Ranking variants of a minibinder against AcuB

The target is the acetoin utilization protein AcuB from Oceanospirillaceae.

Target sequence: MIVDSLMTTKVVTVHLDDKLTKLQEIFINTRFHHVLVAENGRLRGVITDRDFFKAVSPYIGTPAETTHDTATINKKAHQIMSRNPVTIKAGSNIREAVSLIYQHGVTCLPILNDEDKIAGILTWRDVFRGLEARYNKPAAPEQRD

Starting minibinder sequence: MSPNMTDKEVLAYIKRELGDTPSEEEKLMYLFLRKNGEQKEADEYWSRMYKIAEAKRAAEANQ

Predicted structure:
Amino acid sequence: MIVDSLMTTKVVTVHLDDKLTKLQEIFINTRFHHVLVAENGRLRGVITDRDFFKAVSPYIGTPAETTHDTATINKKAHQIMSRNPVTIKAGSNIREAVSLIYQHGVTCLPILNDEDKIAGILTWRDVFRGLEARYNKPAAPEQRD
Amino acid sequence: MSPNMTDKEVLAYIKRELGDTPSEEEKLMYLFLRKNGEQKEADEYWSRMYKIAEAKRAAEANQ
Repeated sequence: MIVDSLMTTKVVTVHLDDKLTKLQEIFINTRFHHVLVAENGRLRGVITDRDFFKAVSPYIGTPAETTHDTATINKKAHQIMSRNPVTIKAGSNIREAVSLIYQHGVTCLPILNDEDKIAGILTWRDVFRGLEARYNKPAAPEQRD
Repeated sequence: MSPNMTDKEVLAYIKRELGDTPSEEEKLMYLFLRKNGEQKEADEYWSRMYKIAEAKRAAEANQ
């Protein structure tokens, strides 16, 4: 089983200089747990929903709020992203993807093609579902490899 | 299984309870689920691995 069979090819991206307000819109209005930071189709970083919510002050809207707190939503994507994201090449075996997820403790793997452009993304939920389906498949496998 | 077990201890427990039935991918995914706090998915995965191990033992007994 290769990563391409499980990955999502319609990837949500933002630019380096996009503000956290754009990420807020993405995470509130979608079911995505991650956003890729891209520049000219090349991956620069990853932001998870956990990373985003850690970056926004918990004091916004409380009596303890200061201008430091409200300034957290004016940060840019590059200021909070993981700069050296763990990636995997298209066509790689799912075994390698599991090893990377475990070894690095990452929740997703951006997938890059032979031109180092973003081809898709693989989440731990995609892998978990893929491994589960392998053992629950009684008869006519639709896919190979 | 104790939530404070190290990865090495968890792998030893898997070996003891399930033998070599789980694949390397399955063992690593189980470890990840535990460390990432996804206990519901980890418990479901354990149940699946255990069911597979039972089926394998039954097949070997029919040898």

All structures and effects on binding described here are computed predictions, not measurements.

Round 1 is E41W, and its predicted effect is to improve target engagement relative to the starting design. Glu41, in the binder's third helix, lies against the target's Trp124 and Phe128. Tryptophan keeps both neighbours and also reaches target Arg125, although binder Met29 loses touch with target Leu131. A broad ring probably suits this aromatic surface better than a carboxylate does. The E41W variant becomes the current lead.

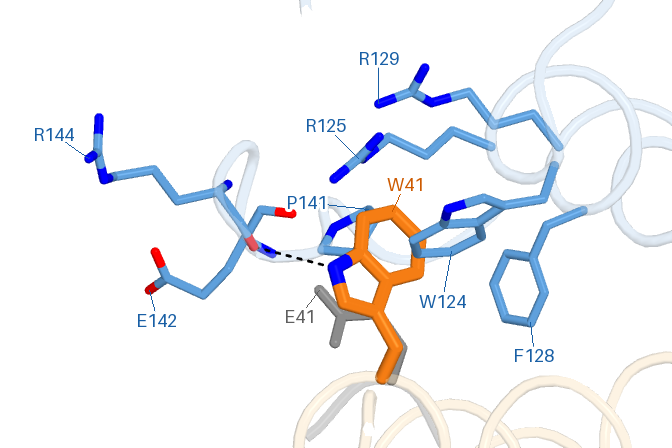
E41W beside target Trp124, Arg125 and Phe128, with the old side chain gray, the new one orange and target residues blue. These views use one predicted model apiece and draw its polar contacts as dashes; the text goes by what most predictions agree on, which may be fewer bonds.

Round 2 tries L28W, and the current lead is expected to remain by far the better binder. Leu28, in the binder's second helix, rests against target Val98 and Tyr102. With tryptophan there, the binder cannot be placed reliably on the target, so there are no new contacts to read. Crowding is a plausible cause.

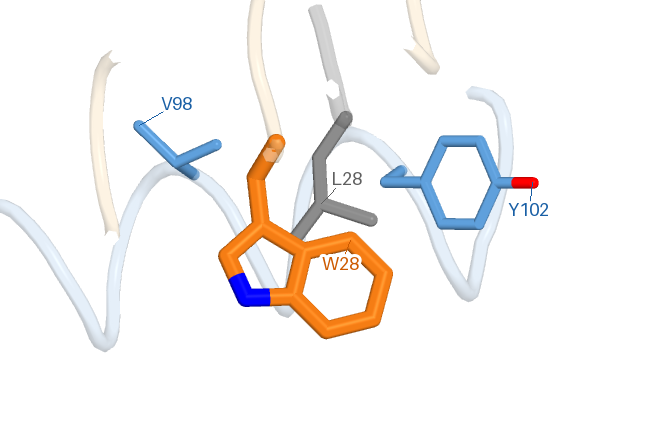
L28W with target Val98 and Tyr102.

Round 3 looks at L28A, and the prediction is much weaker binding than the current lead. Again no dependable complex emerges. Alanine is presumably too short to cover target Val98 and Tyr102 as leucine does. With both a larger and a smaller side chain faring badly, this position appears sensitive to size, and the binder keeps Leu28.

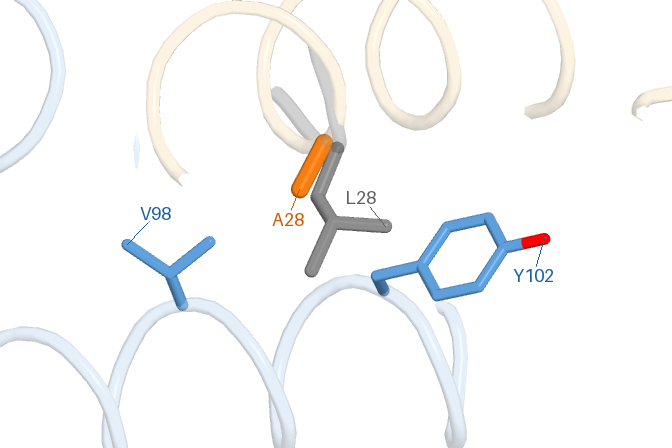
L28A laid onto the earlier design's pose, with target Val98 and Tyr102.

In round 4, E25K+E38Y is predicted to reduce affinity sharply compared with the current lead. Glu25, in the binder's second helix, forms a salt bridge with target Arg95 and touches Val98 and Leu131. Glu38, in a binder loop, pairs with target Arg50 and lies against Trp124. The variant's placement is uncertain. Removing both acidic partners of these arginines could explain the drop, but neither replacement can be blamed individually.

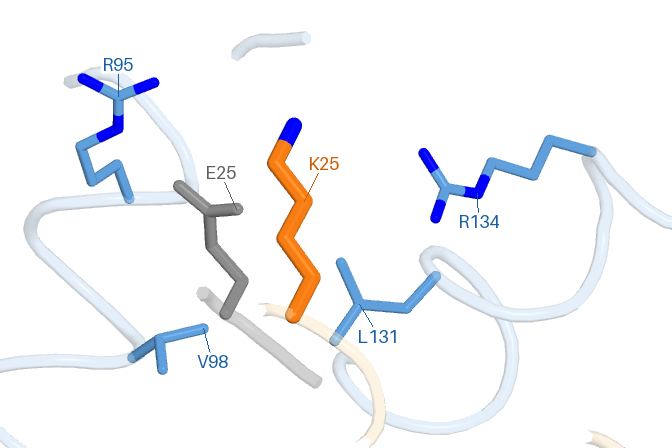
E25K overlaid on the earlier pose, near target Arg95, Val98, Leu131 and Arg134.

Round 5 brings E25R+I52L, after which modelled binding is far weaker than that of the current lead. Ile52, in the binder's third helix, contacts target Tyr135, and leucine is a modest change of shape. Arginine at binder position 25 reverses the charge facing target Arg95. That makes it the likelier culprit, though the pair yields no trustworthy geometry and does not separate the two effects.

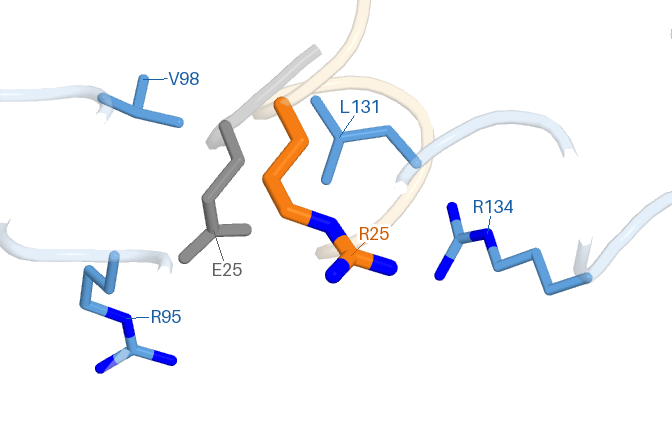
E25R overlaid on the earlier pose, near target Arg95, Val98, Leu131 and Arg134.

For round 6, the replacement is E25W and the computed call is greatly weakened binding relative to the current lead. Tryptophan could in principle cover target Val98 and Leu131, but it cannot reproduce glutamate's salt bridge to target Arg95, and no convincing bound arrangement appears. Hydrophobic bulk seems a poor substitute for the acid.

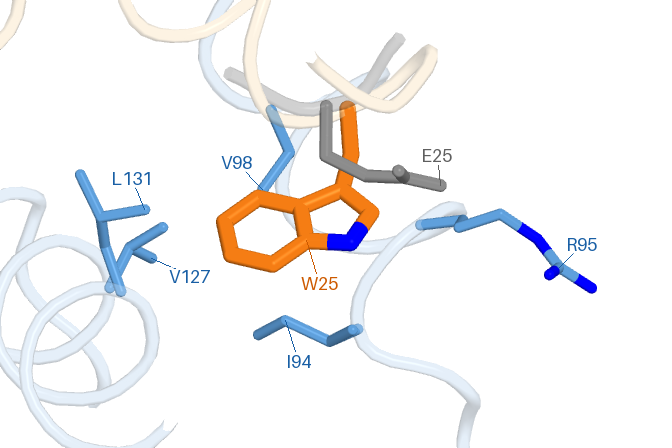
E25W among target Ile94, Arg95, Val98, Val127 and Leu131.

Round 7 is F32Y+I52M, whose predicted effect is reduced engagement relative to the current lead. Phe32, in the binder's second helix, nestles among target Ile101, Gly105, Val106, Thr107 and Trp124. Tyrosine hydrogen-bonds to the Val106 backbone and trades Thr107 for Tyr102, while binder Met52 retains the contact with target Tyr135. Elsewhere, binder Trp41 loses target Arg125, and binder Glu44 approaches the like-charged target Glu132. An added hydrogen bond does not guarantee a net gain, though either replacement could carry the cost.

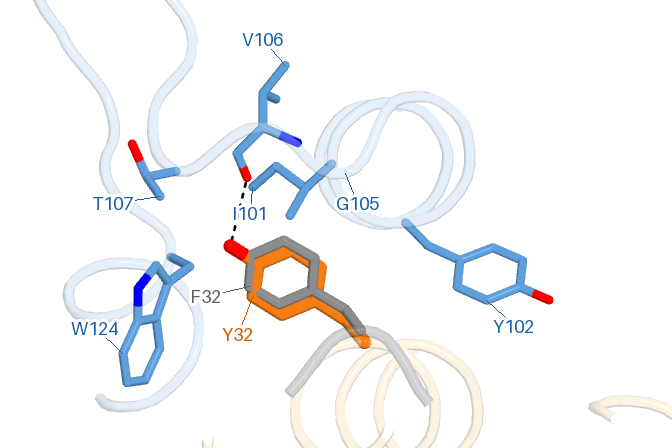
F32Y with target Ile101, Tyr102, Gly105, Val106, Thr107 and Trp124.

Round 8 tries W41K, which is expected to leave the current lead the much better binder. Where tryptophan spans target Trp124, Arg125 and Phe128, lysine retains only Phe128. Binder Met29 also shifts from target Val98 and Trp124 toward Leu131. Lost aromatic coverage is the likely problem, perhaps worsened by a positive charge near target Arg125.

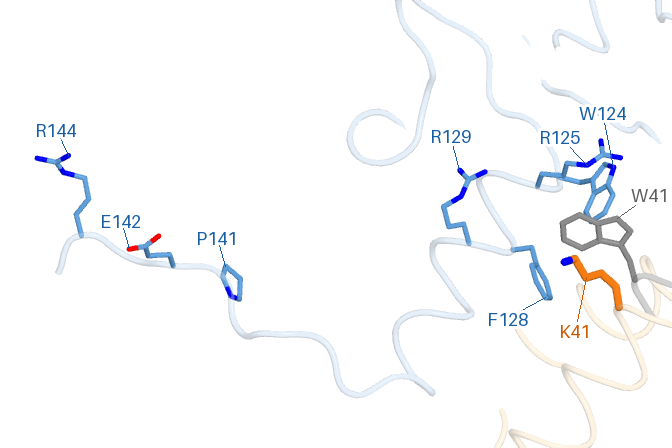
W41K beside target Trp124, Arg125 and Phe128.

Round 9 looks at E38R, and the prediction is a large loss of binding against the current lead. The binder's loop glutamate pairs with target Arg50 and touches Trp124, whereas the arginine variant has no well-defined position on the target. Turning an attractive charge pair into a repulsive one is a reasonable explanation.

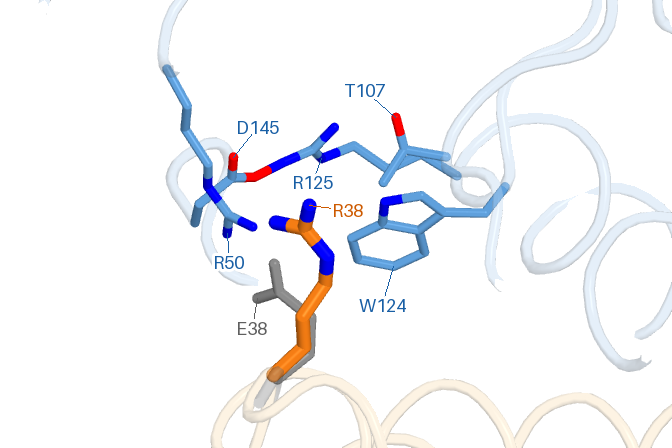
E38R overlaid on the earlier pose, near target Arg50, Trp124 and Arg125.

In round 10, E25R alone is predicted to lower affinity severely compared with the current lead. No reliable complex results, so this replacement is damaging even without I52L. Every side chain tried at binder position 25 lacks the negative charge that pairs with target Arg95, which is probably their shared weakness. Glu25 stays in the binder.

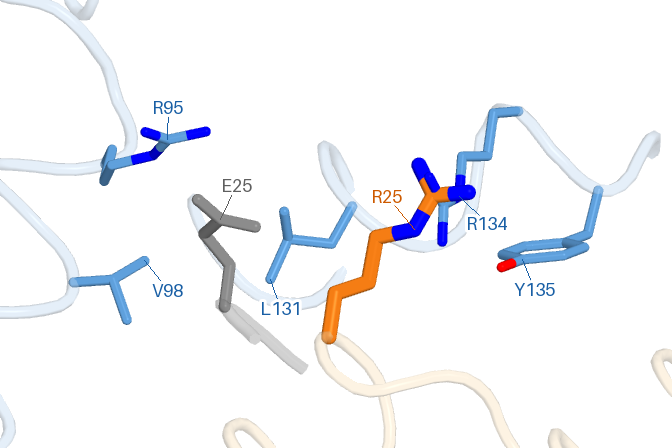
E25R overlaid on the earlier pose, with target Arg95, Leu131, Arg134 and Tyr135.

Round 11 brings F32P, after which computed binding is far weaker than that of the current lead. The ring that sits between target Ile101, Trp124 and the Gly105 to Thr107 loop is gone, and the binder's placement becomes unclear. Proline also lacks the backbone NH used in helical hydrogen bonding, so distortion of the second helix may add to the lost packing.

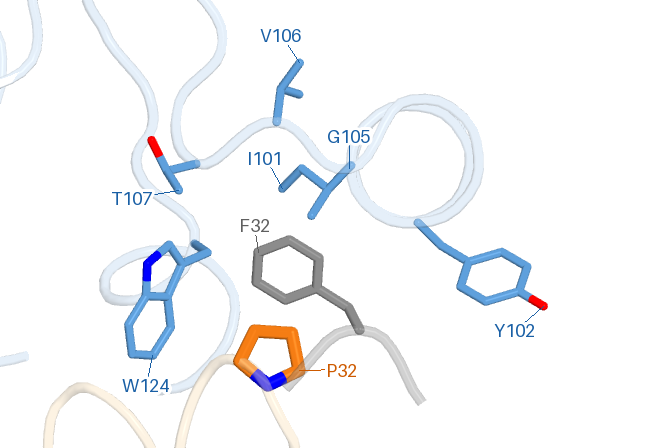
F32P overlaid on the earlier pose, with target Ile101, Gly105, Val106, Thr107 and Trp124.

For round 12, the replacements are D7V+Y45I and the predicted call is weakened binding relative to the current lead. Asp7, in the binder's first helix, leans on target Tyr102 and hydrogen-bonds to it, while valine only grazes it. Tyr45, in the binder's third helix, contacts target Phe128 and Glu132, while isoleucine hardly reaches Phe128. New contacts elsewhere, including binder Glu24 with target Arg95, apparently do not compensate. Either loosened site could be responsible.

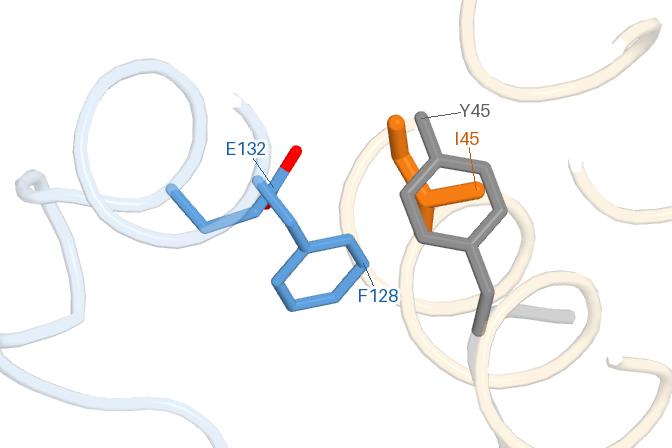
Y45I with target Phe128 and Glu132.

Round 13 is E44R, and its modelled effect is improved engagement relative to the current lead. Glu44, in the binder's third helix, has no persistent target partner, and arginine merely brushes target Pro141, so direct contacts do not explain the gain. Charge may, since the glutamate sits near target Glu132 in the starting design. The current lead now carries E41W+E44R.

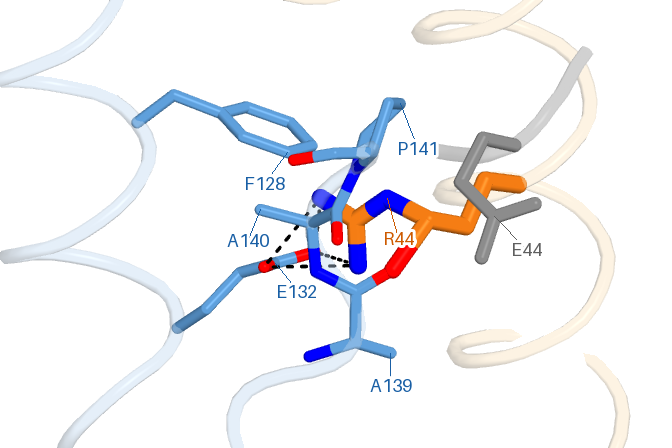
E44R with target Phe128, Glu132 and Pro141.

Round 14 tries W41E+W46F, and the current lead is expected to stay the better binder. Binder Trp41 covers target Trp124, Arg125 and Phe128 and here hydrogen-bonds to Gln143, whereas glutamate only skims the two aromatic rings. Position 46, also in the binder's third helix, makes no lasting target contact with either side chain. Together with round 1, this points toward the loss of Trp41, although W46F is not tested alone.

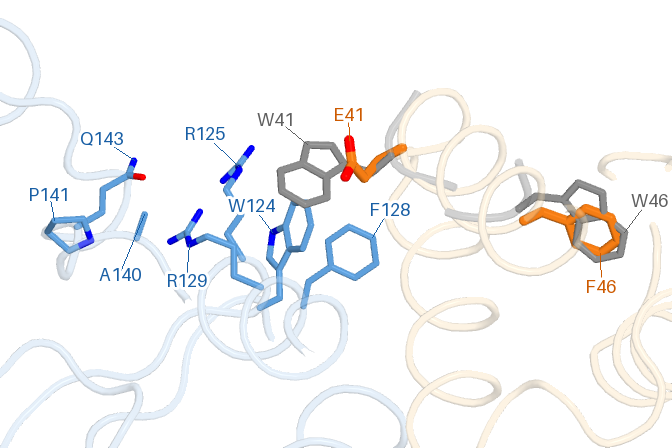
W41E+W46F with target Trp124, Arg125, Phe128 and Gln143.

Round 15 looks at E26D, and the prediction is about the same binding as the current lead. Glu26, in the binder's second helix, touches target Leu131 and Tyr135 and hydrogen-bonds to the latter. The shorter aspartate keeps the Tyr135 interactions, loses Leu131 and forms a salt bridge with target Arg134, which also gains a hydrogen bond to binder Ser23. The exchanges seem to balance, and E26D is not carried forward.

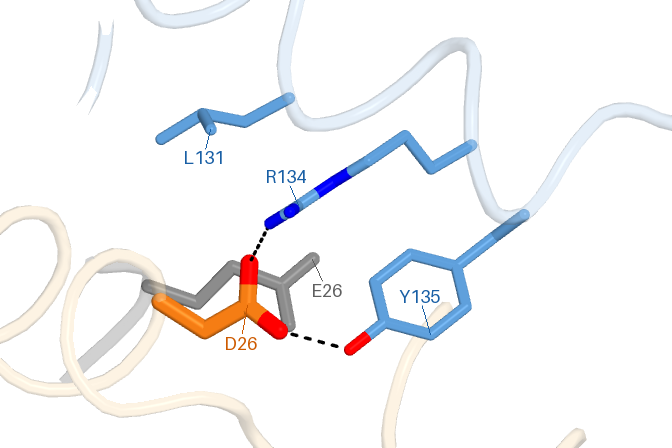
E26D with target Leu131, Arg134 and Tyr135.

In round 16, D7Y is predicted to reduce affinity greatly compared with the current lead. A small hydrogen-bonding partner of target Tyr102 gives way to a bulky ring, and the complex is too uncertain to interpret. Both this result and the earlier pair containing D7V fit a preference for a compact polar side chain here.

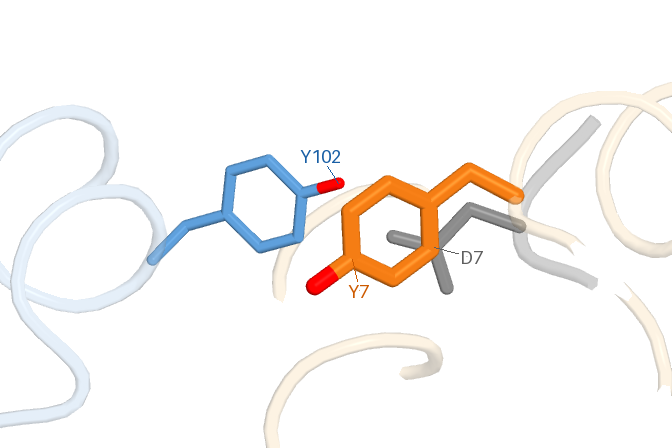
D7Y overlaid on the earlier pose, beside target Tyr102.

Round 17 brings Y45F+R48H, after which predicted binding is stronger than that of the current lead. Both sit in the binder's third helix. Phenylalanine keeps tyrosine's contact with target Phe128 and adds Leu131. Arginine at position 48 only grazes target Glu132 and Asn136, while histidine settles against Glu132. Meanwhile, binder Ser23 and Glu25 gain contacts with target Arg134, binder Glu25 and Glu26 leave target Leu131, and Glu26 loses its hydrogen bond to target Tyr135. A closer fit of the third helix may explain the gain, but the credit belongs to the pair. Both join the current lead.

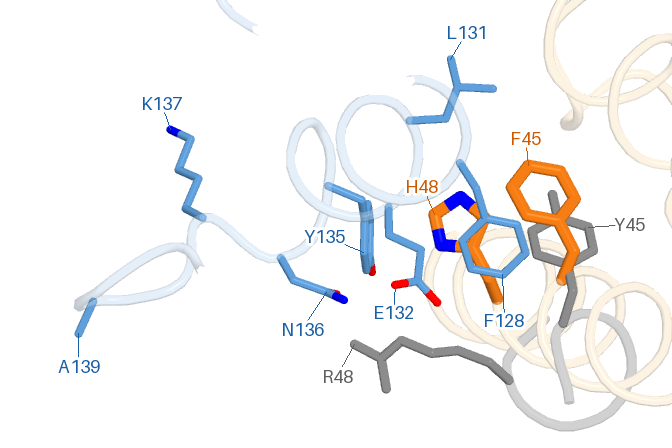
Y45F+R48H with target Phe128, Leu131, Glu132 and Asn136.

For round 18, the replacement is R44V and the computed call is weakened binding relative to the current lead. In that design, binder Arg44 lies against target Phe128 and forms a salt bridge with Glu132. Valine keeps only the Phe128 contact, and binder Ser23 and Glu25 lose contacts with target Arg134. New hydrogen bonds from binder Glu26 and His48 to target Tyr135 and Glu132, respectively, seem insufficient to offset those losses.

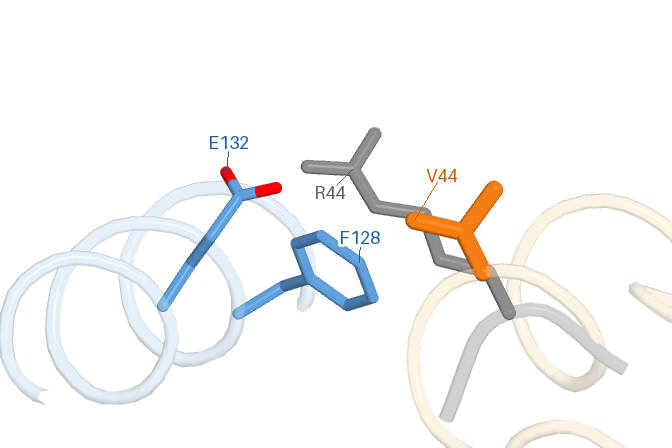
R44V with target Phe128 and Glu132.

Round 19 is R44I, whose predicted effect is reduced engagement relative to the current lead. Like valine, isoleucine touches target Phe128 but cannot pair with Glu132, and the same contacts with target Arg134 disappear. Gains elsewhere, such as binder Phe45 reaching target Tyr135, do not rescue it. The binder keeps Arg44, whose charge probably matters, though the poorer helix propensity of valine and isoleucine could also contribute.

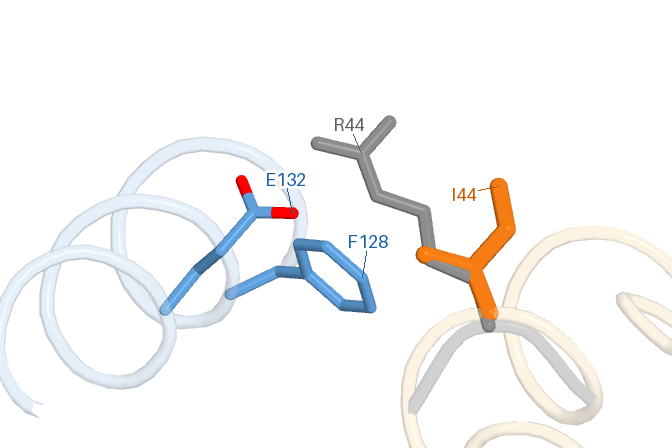
R44I with target Phe128 and Glu132.

The best design in the series is the round 17 variant, E41W+E44R+Y45F+R48H. It ranks far above the start in predicted binding, and its interface is modelled with confidence.

Final sequence: MSPNMTDKEVLAYIKRELGDTPSEEEKLMYLFLRKNGEQKWADRFWSHMYKIAEAKRAAEANQ

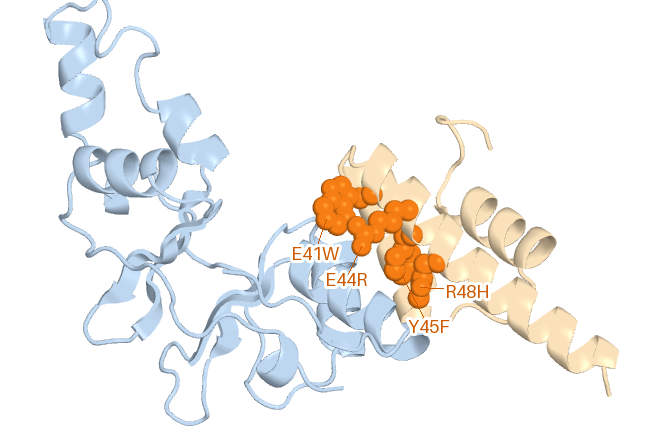
The whole final complex, with the target pale blue, the binder pale orange and side chains that differ from the start as orange spheres.

Against this target, the predictions favor a closely fitted hydrophobic centre. On the binder's second helix, that means a medium-sized Leu28 against target Tyr102 and an aromatic Phe32 between target Ile101 and Trp124. Binder Met29, Leu31 and Leu33 complete this surface but are never varied. On the third helix, the favored side chains are a broad Trp41 over target Trp124, Arg125 and Phe128, and Phe45 paired with His48, facing target Phe128, Leu131 and Glu132.

Around that centre, the predictions favor complementary polar groups: binder Asp7 for target Tyr102, binder Glu25 for target Arg95 and Arg134, and binder Arg44 for target Glu132. Glutamate is also preferred at binder position 38, although its salt bridge to target Arg50 is absent from the final model, and position 26 accepts either acid. They argue against positive charge at binder positions 25, 38 and 41, bulky rings at 7, 25 and 28, alanine at 28, proline at 32, and valine or isoleucine in place of Arg44.